A phenylalanine lies on a strand at the heart of this site, with nonpolar and charged residues around it. It belongs to the ribonuclease P protein subunit p14-like of Hydra vulgaris, and the binder is a nanobody. None of these nanobodies has been made or assayed, so every structure and outcome is a prediction.

The target sequence: MGKKKNVDNSITLLVHLELEDATQLTQFEYECAILSALESLHGQIGSAINFDIESYDQSFAKLTLNKSDMIKFWSALSLYGYYEGKRCAFRVAYDCQKINH

The starting nanobody: QVQLVESGGGLVQAGGSLRLSCAASGFTFPILMMRWYRQAPGKEREWVAAILWDTGKTYYADSVKGRFTISRDNAKNTVYLQMNSLKPEDTAVYYCNVLRAGRGLDLEDYWGQGTQVTVSA

The two are predicted to dock like this:
Amino acid sequence: MGKKKNVDNSITLLVHLELEDATQLTQFEYECAILSALESLHGQIGSAINFDIESYDQSFAKLTLNKSDMIKFWSALSLYGYYEGKRCAFRVAYDCQKINH
Amino acid sequence: QVQLVESGGGLVQAGGSLRLSCAASGFTFPILMMRWYRQAPGKEREWVAAILWDTGKTYYADSVKGRFTISRDNAKNTVYLQMNSLKPEDTAVYYCNVLRAGRGLDLEDYWGQGTQVTVSA
């Protein structure tokens, strides 16, 4: 069988938090919004999911996380609808189907 | 590579209008958004407006909301800033900015040369 598979357990996403207004989140506030989304759907198990913000600019973030966490991660982010009382939505702008480090 | 050419600046009296243009070329990559910034003498560069490339959703700084409108023409790869009800405090060099996803999904941004807007009382 094919042995062409690299041992690469991570996935990289370019994620946008679309906000109702022009609120400018710092990278830290953006990370807190993600943690809030994870905790909101999955409790402490969700908030323990590891992810890294590799770069950040005006609500766009390059995120890296384990592939095994992707379904839990994205189900939580996709259901997150309010930030500090205002409507918002996390969206995948781009993904990498294959990431080599 | 990406080249940004701004135009439309000038001198205008308070209450007047100007329309800035930013023509973008050299794109072989996904654009995430185009933005306008401005820098007044002795001040830090500040964000003014943004337009998301794929949805067209727009955002404005509070200081310009209701007076400025950002728009795009996809056929011309051009973004515009319509500035109405101009005030002396709008006097600044205005810069076009493109945020894109680069190789490996790195966030990269590019700046135009700037165009001067002067609003006299």

Numbering runs sequentially along each chain, without an antibody scheme. At the start, binder L32, M33, L52, L99 and L107 surround that phenylalanine, target F60. Mutations always refer to the binder.

## An isomer in CDR3

What does L105->I do? Predicted affinity is much lower. Binder L105 rests against target T12, L13, Y94, D95 and C96, while the isoleucine variant has no reliable binding arrangement. The two side chains are similarly greasy, so branching nearer the backbone is the likely difficulty.

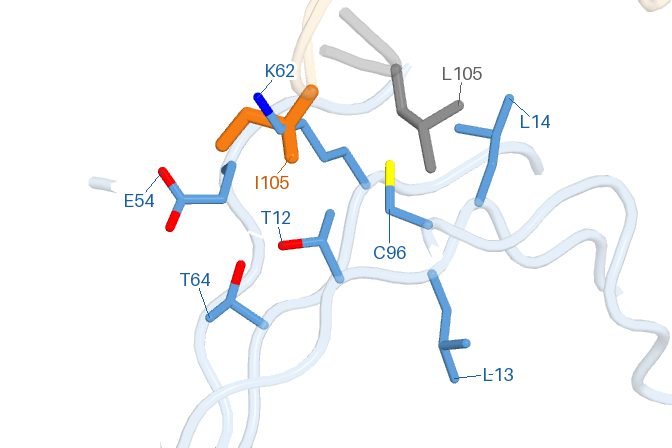
L105->I on the earlier pose near target T12, L13 and C96, with the old side chain gray, the new one orange and target residues blue. In every panel, a dashed line is a polar contact in that particular model; the description keeps to bonds found in a majority of the models.

## CDR1 and CDR2 together

How does R35->L + L52->F + Y59->Q fare? It gives far lower predicted affinity and no dependable pose. Binder R35 normally forms a salt bridge with target D57, L52 meets H16 and F60, and Y59 hydrogen-bonds to the L19 backbone. Leucine cannot supply that salt bridge, though any of the mutations could be responsible.

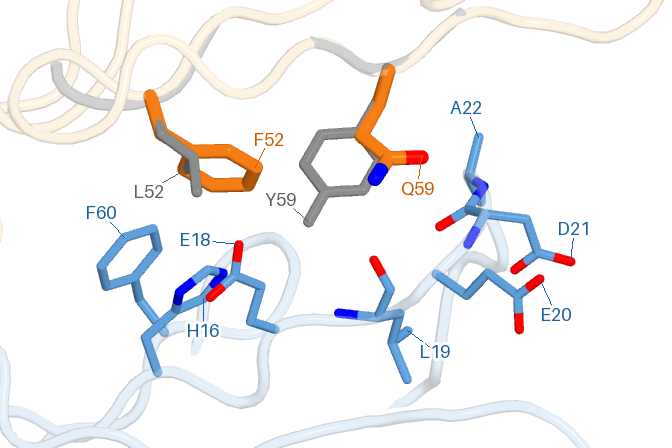
Y59->Q and L52->F on the earlier pose, near target H16, L19 and F60.

## Basic residues and a threonine

What about R35->K + L99->R + G104->T? Predicted affinity is far lower, and the complex cannot be modelled with confidence. Lysine keeps the charge that paired with target D57, but arginine replaces a nonpolar contact with F60. Threonine adds bulk where the CDR3 backbone bonded to target K62. These effects cannot be separated.

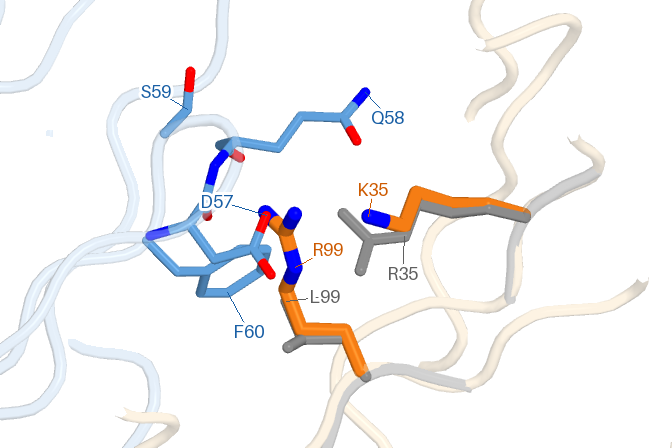
L99->R and R35->K on the earlier pose, near target D57, Q58 and F60.

## Both ends of the site

What follows from P30->Q + L105->A + D109->R? Predicted affinity is higher, and this becomes the working design. In CDR1, Q30 touches target Y94 as proline did, while A105 covers a smaller patch at L14 and Y94. In CDR3, D109 sat near the like-charged target D57; arginine forms a salt bridge with it and hydrogen-bonds to the Y56 backbone. Relieving that repulsion is a plausible cause, though it is not tested alone.

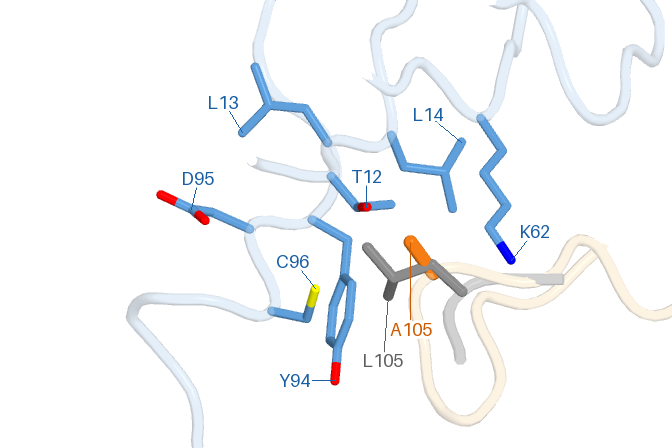
L105->A among target T12, L14, Y94 and C96.

## Positions 32, 33 and 104

Where does L32->V + M33->Q + G104->L lead? To much lower predicted affinity, with no trustworthy pose. In CDR1, L32 covered target L14 and F60, and M33 covered Q58 and F60. Shortening one and making the other polar may uncover the ring, but the bulk at 104 could also matter.

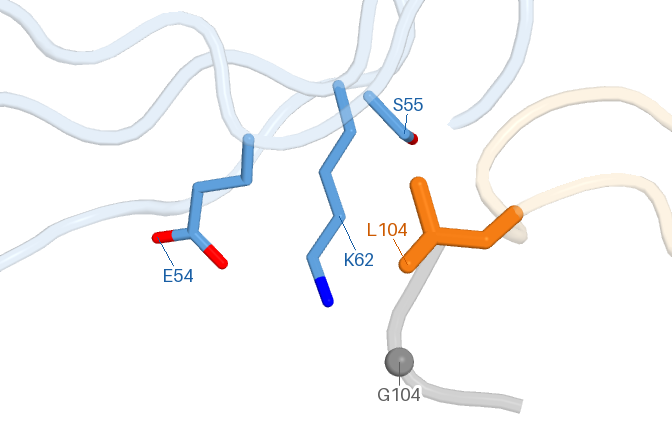
G104->L on the earlier pose, near target E54, S55 and K62.

## Two rings and a valine

What comes of L52->H + A101->V + L107->F? Predicted affinity is far lower. H52 keeps target F60 but loses H16 and E18, and neighboring Y59 gives up its bond to the L19 backbone. In CDR3, V101 adds target L14 and F107 adds A61. Disruption around CDR2 may outweigh those additions.

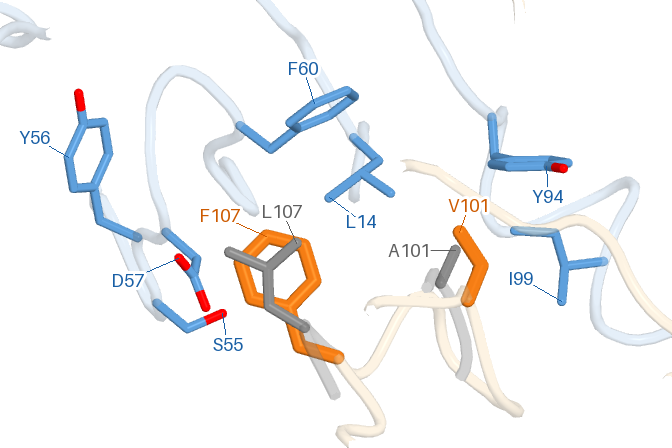
L107->F and A101->V near target L14, F60 and Y94.

## Leucine at 105

What does A105->L do on its own? Predicted affinity is higher, and the mutation joins Q30 and R109 in the working design. Alanine touched target L14 and Y94, whereas leucine also reaches T12, L13 and C96, presumably filling the patch better. This suggests that the earlier gain came despite the alanine.

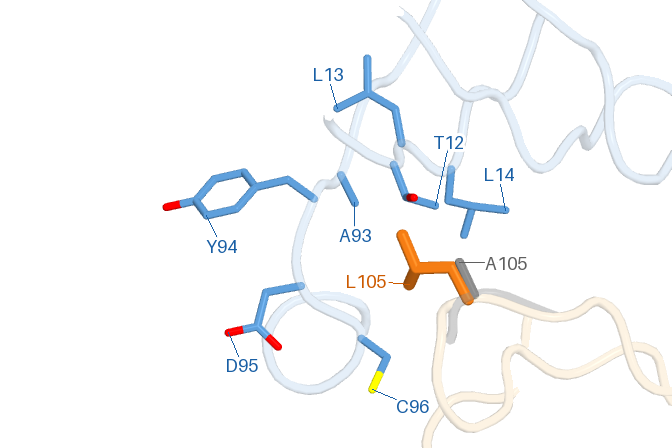
A105->L beside target T12, L13, L14, Y94 and C96.

## Positions 31, 35 and 104

How does I31->Y + R35->G + G104->K compare? Its predicted affinity is lower. Positions 31 and 104 keep their backbone hydrogen bonds to target N100 and K62. G35 loses arginine's links to target D57 and Q58, and binder R109 loses its bond to Y56. The missing arginine is a reasonable suspect, but is not isolated.

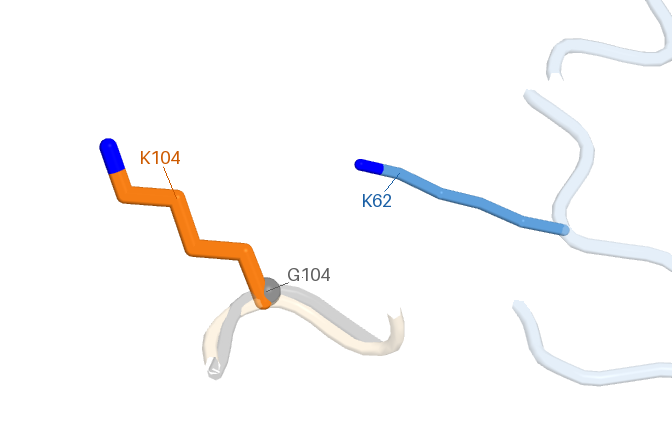
G104->K beside target K62.

## Serine in CDR3

What is the effect of D106->S? Predicted affinity is lower. The salt bridge to target K62 becomes a hydrogen bond from a neutral side chain, suggesting that the charge itself is useful.

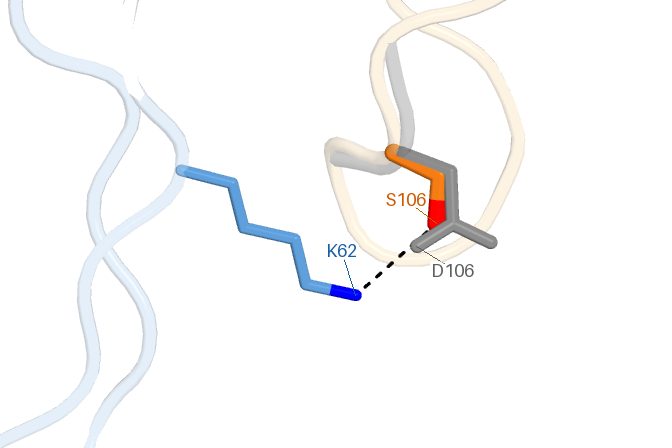
D106->S beside target K62.

## Tyrosine at 99

And L99->Y? Predicted affinity ends up much lower, with no convincing placement of the nanobody. This CDR3 leucine lies against target D57 and F60, where a broad, rigid ring may not fit.

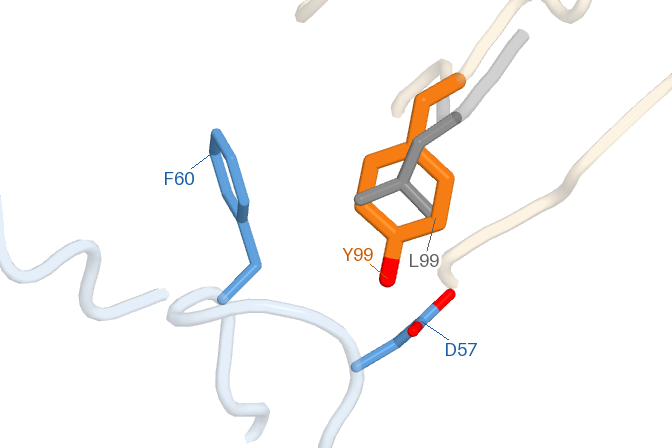
L99->Y near target D57 and F60.

## Glycine at 105

What happens with L105->G? Lower predicted affinity results. Glycine only grazes target L14, K62, C96 and I99. Binder A101 and L107 pick up contacts, but these apparently do not replace leucine's packing.

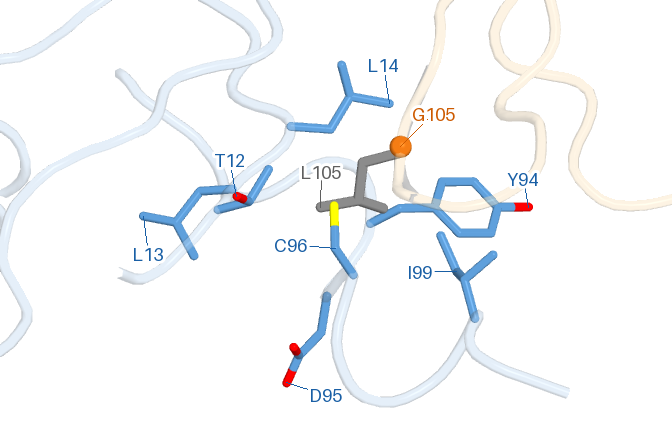
L105->G near target T12, L14, Y94 and C96.

## An acid in CDR1

How does L32->E fare? Predicted affinity is lower. Glutamate keeps target L14 and F60, loses I99 and gains a salt bridge with K98. The new pairing probably fails to repay the cost of placing a charge against nonpolar residues.

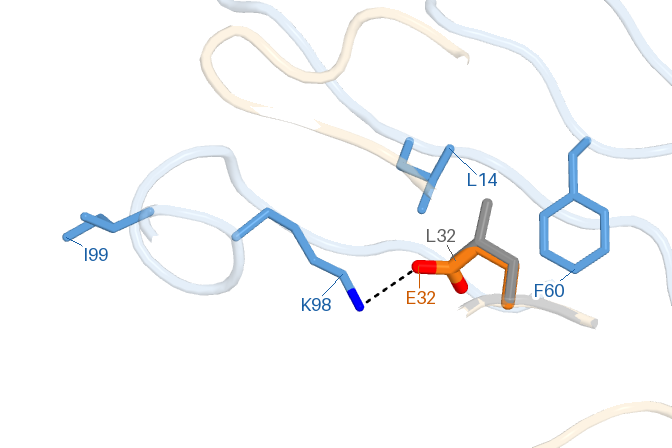
L32->E among target L14, F60, K98 and I99.

## Positions 55, 101 and 107

What does T55->N + A101->I + L107->V bring? Far lower predicted affinity, and the pose becomes uncertain. Binder T55 in CDR2 and A101 only brushed the target, whereas L107 sat against target S55, Y56 and F60. Shortening it may matter, as may crowding at 101.

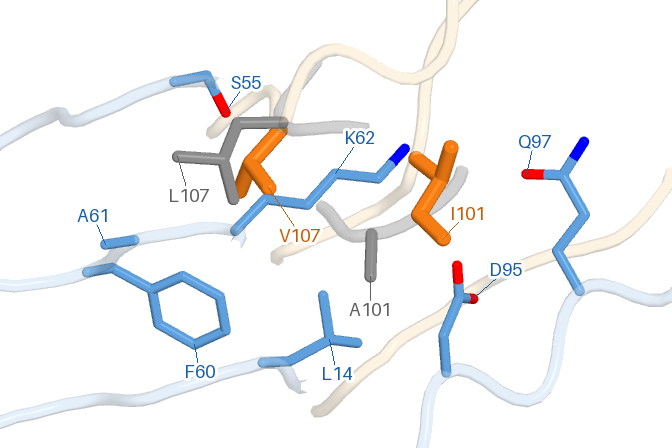
L107->V and A101->I near target L14, S55 and F60.

## Tyrosine at 105

Where does L105->Y leave the design? Predicted affinity is much lower. Tyrosine lies against target Y94, D95 and C96 but leaves T12, L13 and L14. The ring seems unable to settle where leucine does.

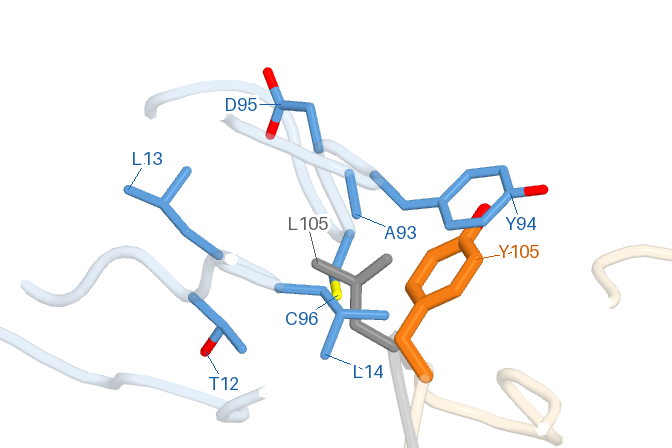
L105->Y near target L13, L14, Y94 and C96.

## Valine at 105

What about L105->V? The variant has far lower predicted affinity. Valine touches target T12, K62, Y94 and C96 but misses L13 and L14, and binder Y59 loses its bond to L19. Like isoleucine, valine branches next to the backbone, which may explain why it costs more than glycine.

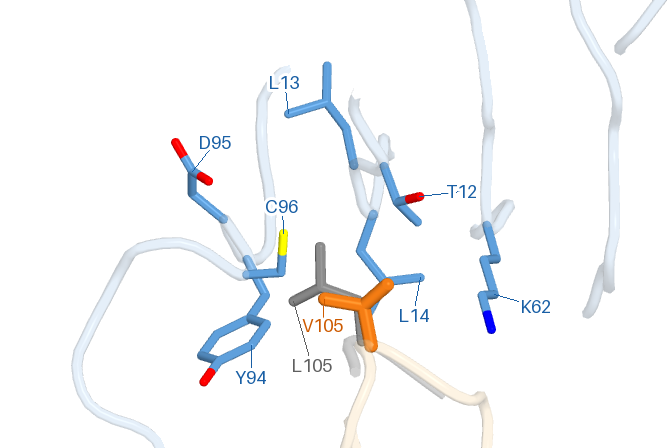
L105->V near target T12, K62, Y94 and C96.

## Glutamate at 105

What follows from L105->E? Predicted affinity is far lower. Glutamate makes only glancing contact with target T12, K62 and K98. A charged group is probably ill suited to the patch that leucine covered.

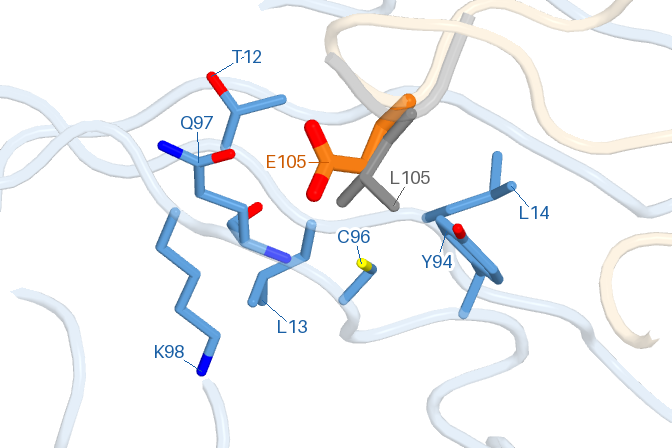
L105->E near target T12, L14, C96 and K98.

## Positions 52, 104 and 105

How does L52->Y + G104->P + L105->V turn out? Predicted affinity is much lower, and no credible complex emerges. Tyrosine enlarges the residue against target H16, E18 and F60, while proline restricts the backbone that bonded to K62. Valine is already costly alone, so the others' share is unknown.

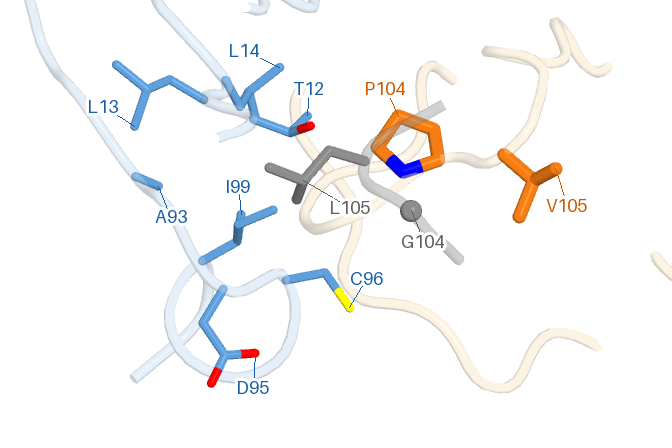
L105->V and G104->P on the earlier pose, near target T12, L14 and C96.

## What the target wants

The best design carries P30->Q + D109->R and retains the original L105. Its predicted affinity is much higher than at the start, and its interface is modelled with confidence.

Its sequence: QVQLVESGGGLVQAGGSLRLSCAASGFTFQILMMRWYRQAPGKEREWVAAILWDTGKTYYADSVKGRFTISRDNAKNTVYLQMNSLKPEDTAVYYCNVLRAGRGLDLERYWGQGTQVTVSA

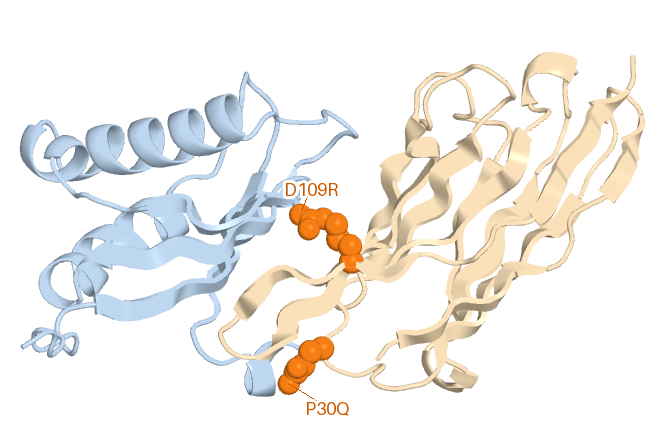
The final complex, with the target pale blue, the binder pale orange and side chains that differ from the start as orange spheres.

The predictions favor nonpolar side chains around target F60: binder L32, M33, L52, L99 and L107. Single mutations argue against an acid at 32 or tyrosine at 99, while the other positions change only in combinations. At 105 they favor leucine, reaching target T12, L13, L14, Y94 and C96. Smaller, aromatic, acidic and beta-branched replacements all do less well.

Around this core, the predictions favor complementary charges, with binder R35 and R109 facing target D57, and D106 facing K62. Binder Q30 and Y59 hydrogen-bond to the target backbone at C96 and L19, and G104 uses its own backbone to bond to K62, though none of these is tested alone. The modelled interface is best served by keeping acids away from target D57 and preserving the shapes of the binder's leucines.